User: The target is UDP-4-amino-4,6-dideoxy-N-acetyl-beta-L-altrosamine N-acetyltransferase from Bacillaceae.

Target sequence: MMELRELTEEYLPIVLQWRNSDHVRFVMYNQDKISWEEHQSWFERISNNPAHRVFLYFAEQKPLGLVQISEINKNHKRCYWGFYIGEKDAPKGSGTKMGQLAIDKMFSDLQMNKICAEVMETNKISLAYHKKLGFEREGLFKQHIKNGDSYLNVVTMALLRENWKG

Starting minibinder sequence: SFLDRFEKLLKSSPNKQAAVAKQWKIFRKKYKSNPKLVSKLGELIAEKGAGSDFNEDALKDFLEALKKILEEAQ

Modelled complex:
Amino acid sequence: MMELRELTEEYLPIVLQWRNSDHVRFVMYNQDKISWEEHQSWFERISNNPAHRVFLYFAEQKPLGLVQISEINKNHKRCYWGFYIGEKDAPKGSGTKMGQLAIDKMFSDLQMNKICAEVMETNKISLAYHKKLGFEREGLFKQHIKNGDSYLNVVTMALLRENWKG
Amino acid sequence: SFLDRFEKLLKSSPNKQAAVAKQWKIFRKKYKSNPKLVSKLGELIAEKGAGSDFNEDALKDFLEALKKILEEAQ
Repeated sequence: MMELRELTEEYLPIVLQWRNSDHVRFVMYNQDKISWEEHQSWFERISNNPAHRVFLYFAEQKPLGLVQISEINKNHKRCYWGFYIGEKDAPKGSGTKMGQLAIDKMFSDLQMNKICAEVMETNKISLAYHKKLGFEREGLFKQHIKNGDSYLNVVTMALLRENWKG
Repeated sequence: SFLDRFEKLLKSSPNKQAAVAKQWKIFRKKYKSNPKLVSKLGELIAEKGAGSDFNEDALKDFLEALKKILEEAQ
């Protein structure tokens, strides 16, 4: 059984451990480790913000990953998404299944028309992952992220409901 | 003691993450009037108690740290 469950307080320590792990934090815009207090403040903010929903991906009752759905705009039926697999030993294909469940939820339960993503141009794995799910490139934010003495581009991608095959 | 029961549960559980999450919920309810203690317990779990590679040495370190935190709160 594979499912998405909304994030609740009992999983906050597990999510913080994932967020501060090297394989997760180094693909985030903010690569610094965050404190427990920052993490609690974040959870309080999202709990009071209906435009930001966070889910955990479970397989066989085990939490494996996290999906964020943000900037949910009900008038324009548009949102952004972000995600990661937190468990390094997650079964092969976990990322794809998590993405499929999340996209189904966004188009069906949340009744979105468009799902937007921002992907660092250097993150070839994520670019290929989004393309595999049917996302199409819409643009490029040039020199959007400062990285030491250089800058990184960010690719903008989107998936329209009419192009989602379920 | 209840700590001894928790140790046995963690050693025998095929899903240690779920067992720790359940115990975290219990700690939050039991110590809700002591937010500093709750924060220390949450931080400990995030640092030592939730990974999929939670081996015997990691379990021992987690339980020792947990016992110290609870003893200091007495």

Reply: All structures and binding outcomes here are computed predictions, not measurements.

User: Rank the binder substitution D53N against the starting design, our first reference. Which is predicted to bind more strongly?

Reply: Neither; they look about equivalent, so the reference stays. Binder position 53 lies in a loop, where neither aspartate nor asparagine keeps a stable contact with the target. Removing the charge seems to matter little in this design.

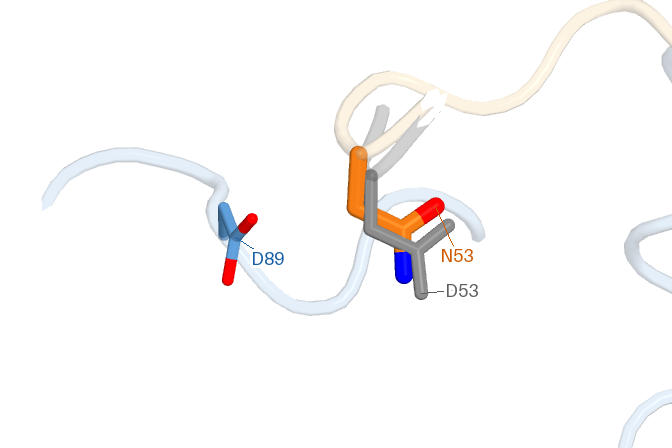
D53N near target Asp89, with the old side chain gray, the new one orange and target residues blue. Each close-up shows one of several predicted models, with close polar atoms joined by dashes; the text counts only contacts that most of the models share.

User: How does N15E affect the predicted favourability of binding?

Reply: It goes down. The binder's loop residue Asn15 just brushes target Gln61 and Lys62, while the glutamate mutant cannot be placed reliably on the target. A longer, negatively charged side chain may suit this spot poorly, despite the nearby lysine.

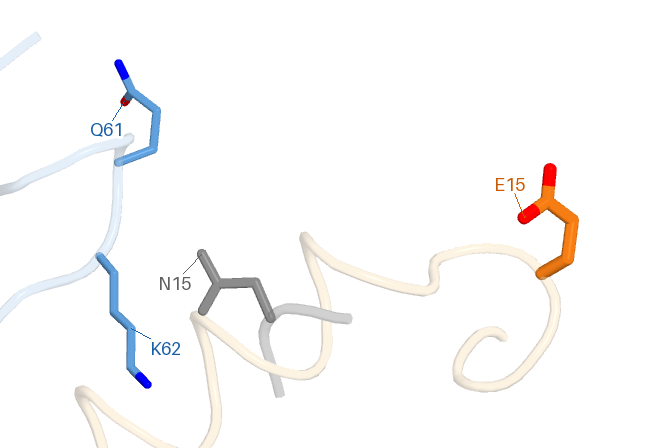
N15E overlaid on the earlier design's pose, with target Gln61 and Lys62.

User: True or false: E43D would cost the binder some of its binding.

Reply: True, binding is predicted to weaken. Glu43, in the binder's third helix, grazes target Trp36, and with aspartate the binding position becomes uncertain. Aspartate is shorter and less suited to helices, either of which could contribute.

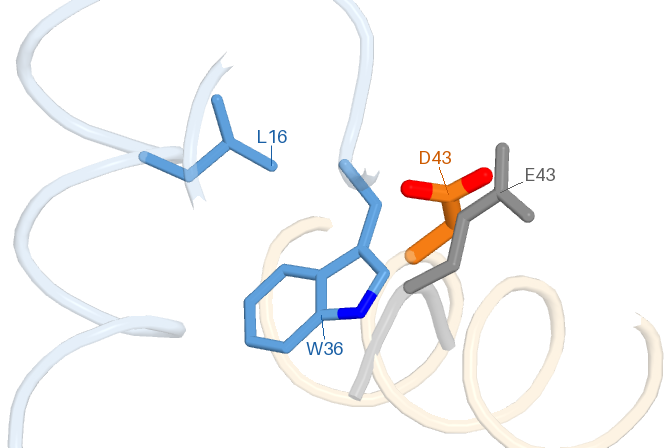
E43D with target Leu16 and Trp36.

User: Does I45S reduce the binder's predicted affinity?

Reply: Yes, affinity seems to decrease. Ile45, also in the binder's third helix, rests against target Pro13, and the serine mutant has no dependable docking position. A small polar side chain is probably a poor replacement for isoleucine against proline's nonpolar ring.

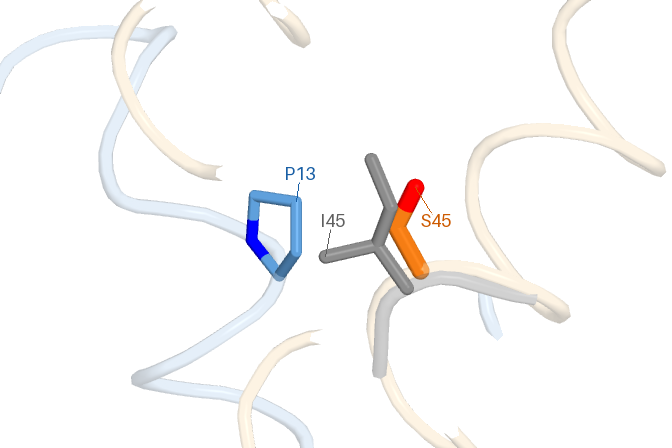
I45S with target Pro13.

User: Which ranks higher for binding, the S52T mutant or the reference?

Reply: The reference is predicted to bind more strongly. The binder's loop residue Ser52 hydrogen bonds to target Glu87 through both backbone and side chain. Threonine keeps a hydroxyl, yet the mutant's placement is unreliable, perhaps because its branched side chain crowds the loop.

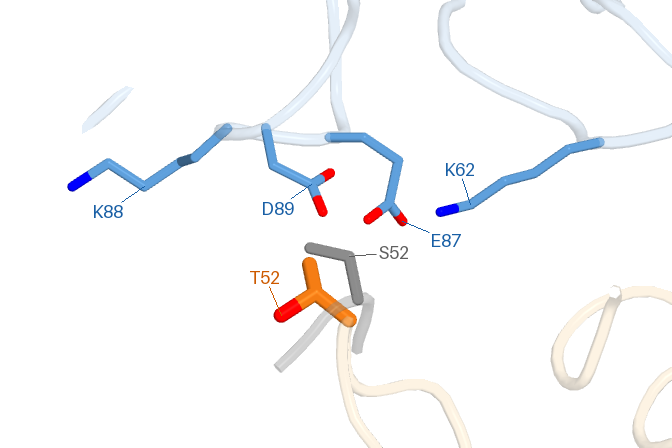
S52T with target Lys62, Glu87, Lys88 and Asp89.

User: What does L59I do to the favourability of binding?

Reply: It goes up in the prediction, and this mutant becomes the reference. Neither side chain at position 59, in the binder's fourth helix, has a lasting target contact, and binder Ser52 even loses a hydrogen bond to target Glu87. The contacts do not explain the gain.

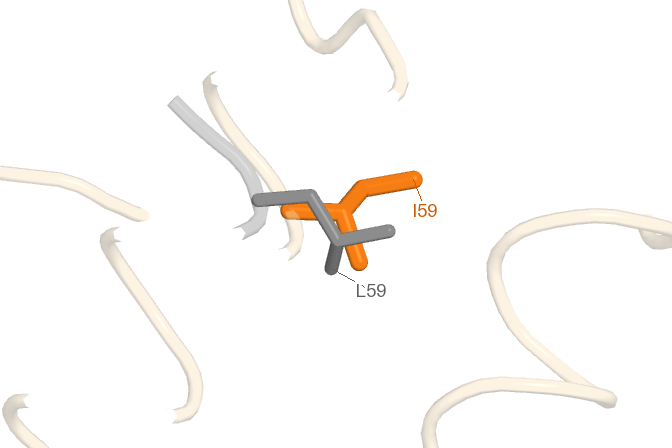
L59I, with no target residue close enough to be drawn.

User: True or false: A50H would sacrifice some binding.

Reply: True, the model predicts a loss. The binder's loop residue Ala50 only skims target Gln17. Histidine packs against target Ile14 and Gln17 and hydrogen bonds to the latter, but binder Gly49 loses its backbone hydrogen bond to that glutamine. The bulky ring may gain its contacts by displacing the loop.

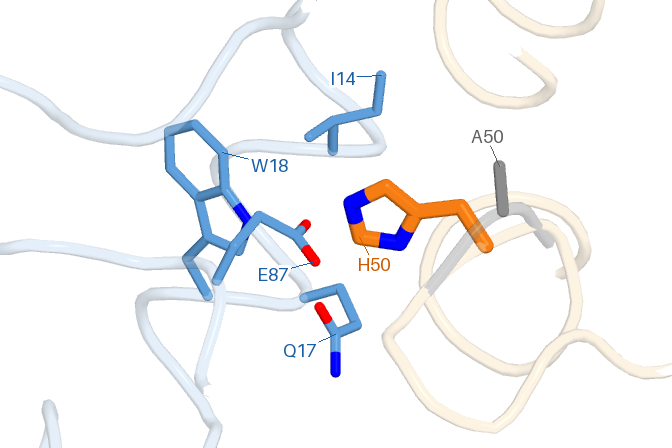
A50H with target Ile14, Gln17, Trp18 and Glu87.

User: Does Q17L in the binder lower its affinity?

Reply: No, predicted affinity increases, and Q17L joins the reference. The binder's Gln17, in its second helix, lies against target Ile14 and Pro63 and hydrogen bonds to target Glu87. Leucine trades that bond for packing against all three, while binder Ala50 gains a backbone hydrogen bond to the target's Gln17. A hydrophobic side chain plausibly suits the isoleucine and proline better than an amide does.

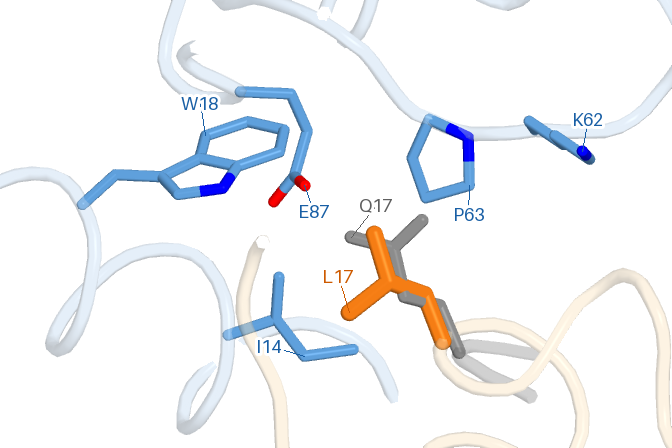
Q17L with target Ile14, Trp18, Lys62, Pro63 and Glu87.

User: Rank a mutant combining W24F, E43Q and S52A against the reference.

Reply: The mutant is predicted to bind far more strongly, and all three substitutions carry forward. In the binder's second helix, Phe24 keeps tryptophan's packing against target Glu10, Pro13 and Trp36, but lacks its hydrogen bond to the backbone of target Glu9. Binder Lys25 now leans on target Glu10.

Binder Gln43 touches target Trp36 more lightly than glutamate does, but removes a negative charge near target Glu37, which may ease repulsion. At binder position 52, serine's faint contacts with target Glu87, Lys88 and Asp89 shrink to alanine's with Glu87 alone. This mutant cannot show which substitution deserves the credit.

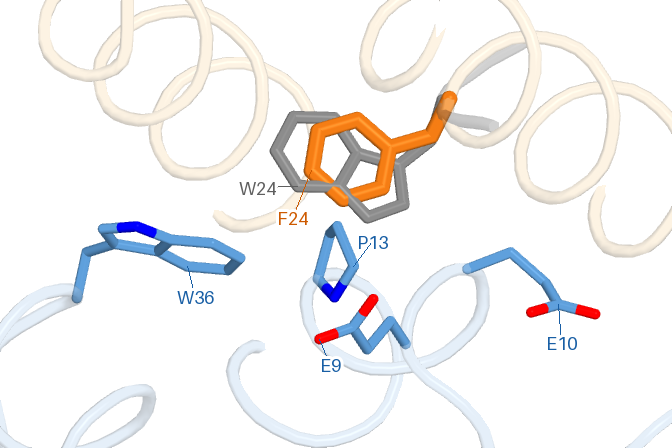
W24F with target Glu9, Glu10, Pro13 and Trp36.

User: How is the thermodynamic favourability of binding affected by L17G?

Reply: It is predicted to fall sharply. Binder Leu17 nestles against target Ile14, Lys62, Pro63 and Glu87, and with glycine no trustworthy arrangement of the complex emerges. Glycine has no side chain to fill this site and may also loosen the helix.

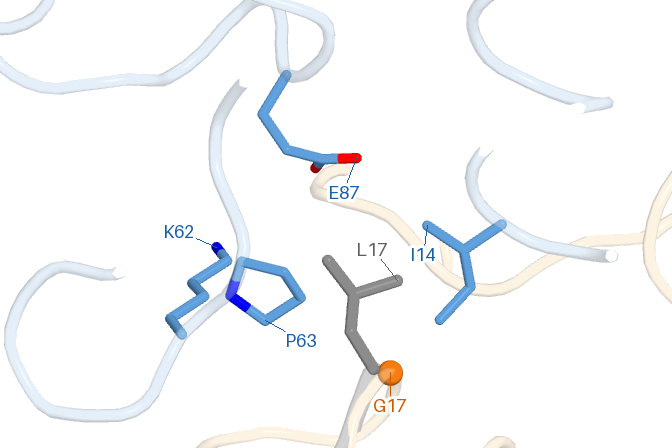
L17G overlaid on the earlier design's pose, with target Ile14, Lys62, Pro63 and Glu87.

User: True or false: R28M would give up some binding.

Reply: False; it gains predicted binding and becomes the reference. Arg28, in the binder's second helix, packs against target Glu9 and forms a salt bridge with it. Methionine loses that pairing but lies along both target Glu9 and Glu10, and binder Gly49 regains its backbone hydrogen bond to target Gln17. Broader packing on the glutamates' carbon chains may be worth more than the salt bridge.

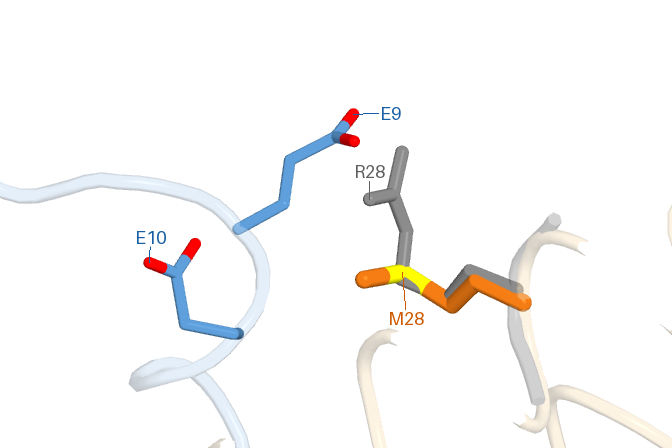
R28M with target Glu9 and Glu10.

User: Do V20T, S39N and D53N together reduce affinity?

Reply: Yes, predicted affinity decreases. Binder position 20, in the second helix, has no steady target contact with either residue. In the third helix, binder Ser39 grazes target Trp36 and Gln40, whereas asparagine hydrogen bonds to both and packs against the tryptophan. The backbone hydrogen bonding to target Gln17 shifts from binder Gly49 to Ala46, Ala50 and Gly51.

In this reference, binder Asp53 forms a salt bridge with target Lys88, which asparagine loses. That could explain why D53N looks harmless earlier but may hurt here, although the three effects cannot be separated.

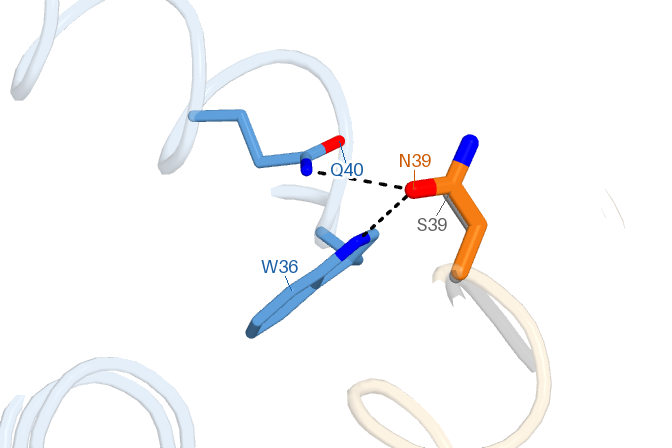
S39N with target Trp36 and Gln40.

User: Which binds more strongly, the reference or the F24W mutant?

Reply: The reference, by a wide predicted margin. Tryptophan restores the hydrogen bond to the backbone of target Glu9 and packs against the same target Glu10, Pro13 and Trp36. Binder Ser39 also gains a hydrogen bond to target Glu37. However, binder Met28 loses contact with target Glu10, and binder Gly49 loses its bond to target Gln17. This single substitution isolates phenylalanine's advantage in the current design, suggesting that the smaller ring lets the surrounding interface seat better.

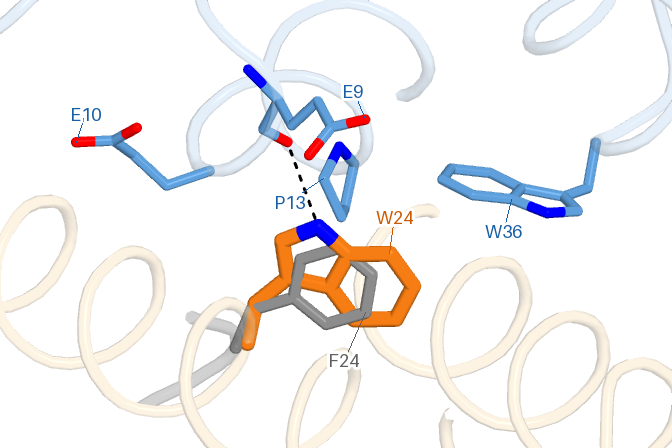
F24W with target Glu9, Glu10, Pro13 and Trp36.

User: How does the favourability of binding respond to A50P?

Reply: It drops steeply in the prediction. Binder Ala50 lightly touches target Gln17 and Glu87, while proline makes a backbone hydrogen bond to that glutamine. The contacts offer no clear cause, though proline's rigid ring may strain the loop.

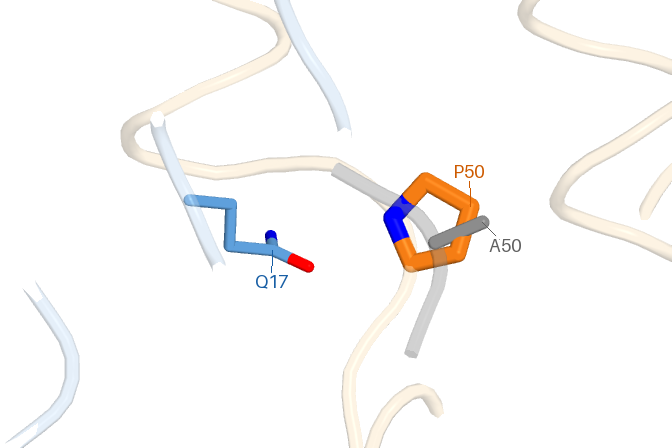
A50P with target Gln17.

User: True or false: N15D would cost some binding.

Reply: True, and the predicted loss is large. Binder Asn15 now hydrogen bonds to the backbone of target Gln61 and packs against target Lys62. Aspartate keeps only a glancing contact with the lysine, and binder Ala21 loses its packing on target Glu10. Like glutamate, aspartate brings a negative charge and lacks asparagine's hydrogen bond donor, which may explain both results.

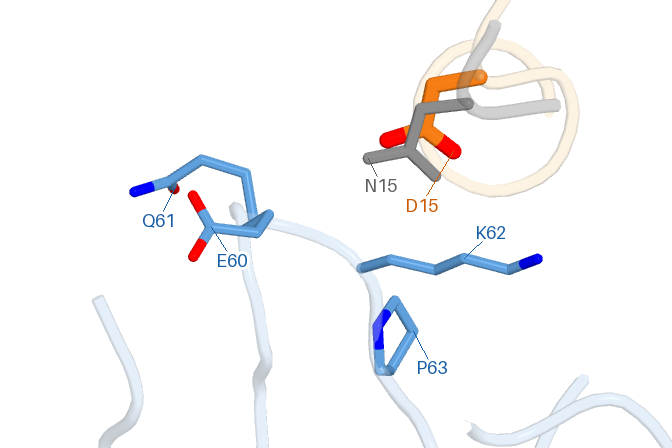
N15D with target Glu60, Gln61, Lys62 and Pro63.

User: Does I45T weaken the binder's affinity?

Reply: Yes, predicted affinity falls greatly. Binder Ile45 packs against target Pro13, whereas the threonine mutant cannot be positioned with confidence. Threonine preserves the branching but, like serine, is smaller and more polar, so hydrophobic bulk appears to matter here.

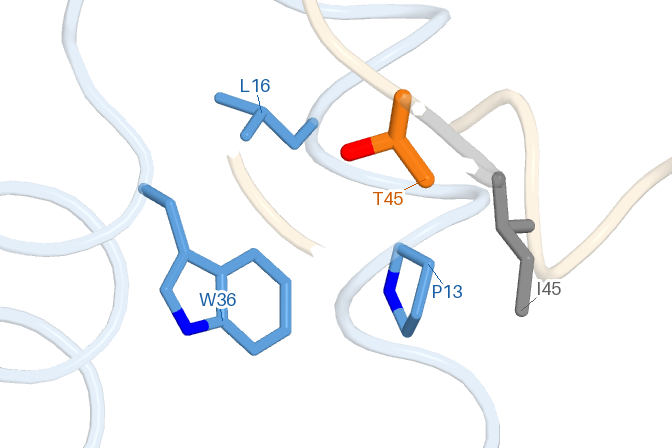
I45T overlaid on the earlier design's pose, with target Pro13, Leu16 and Trp36.

User: Rank a mutant with S39N, I45T and D53N against the reference.

Reply: The reference is predicted to bind much more strongly. Binder Asn39 replaces serine's light contacts with packing and a hydrogen bond to target Trp36, and binder Ala46 gains a backbone hydrogen bond to target Gln17. Binder Thr45 still rests on target Pro13, but Asn53 loses the salt bridge to target Lys88. I45T is a likely contributor, given its result alone, and the added bonds do not rescue this mutant.

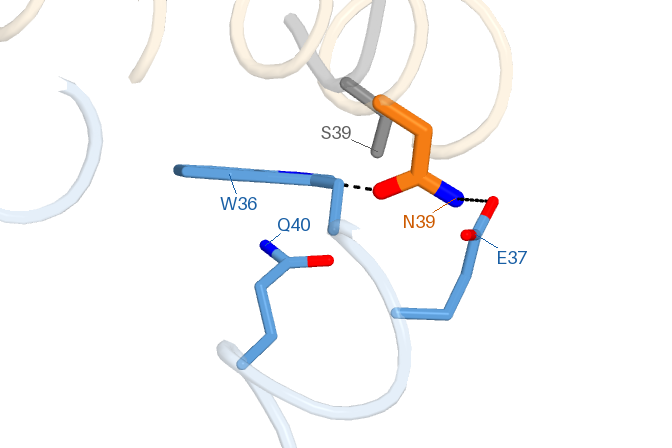
S39N with target Trp36, Glu37 and Gln40.

User: Which design is best overall, and what does this target want from a binder?

Reply: The best carries Q17L, W24F, R28M, E43Q, S52A and L59I. It is predicted to bind far more strongly than the starting design, with a confidently modelled interface.

Final sequence: SFLDRFEKLLKSSPNKLAAVAKQFKIFMKKYKSNPKLVSKLGQLIAEKGAGADFNEDAIKDFLEALKKILEEAQ

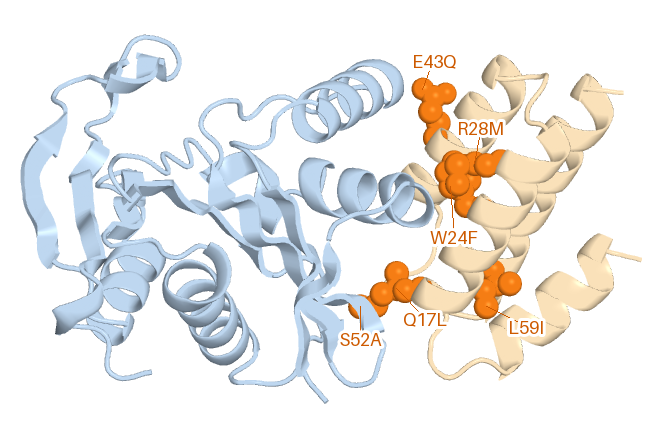
The final complex, with the target pale blue, the binder pale orange and side chains that differ from the start as orange spheres.

The predictions favor a largely hydrophobic binder face: Leu17 against target Ile14, Lys62, Pro63 and Glu87; Phe24 against target Glu10, Pro13 and Trp36; Met28 along target Glu9 and Glu10; and Ile45 on target Pro13. Binder Ala21, Lys25, Gln43 and Ala46 add packing, while Ile59 helps for reasons the contacts leave open.

The binder's loops supply the polar links: Asn15 to the backbone of target Gln61, the Gly49 backbone to target Gln17, and Asp53 to target Lys88, although that last bridge's value is not isolated.

In the binder, the predictions argue against acidic residues at 15, glycine at 17, tryptophan at 24, aspartate at 43, small polar residues at 45, histidine or proline at 50, and threonine at 52. Extra hydrogen bonds do not reliably help, and at positions 17, 24 and 28 the predictions favor well-fitting nonpolar side chains even at the price of a polar bond.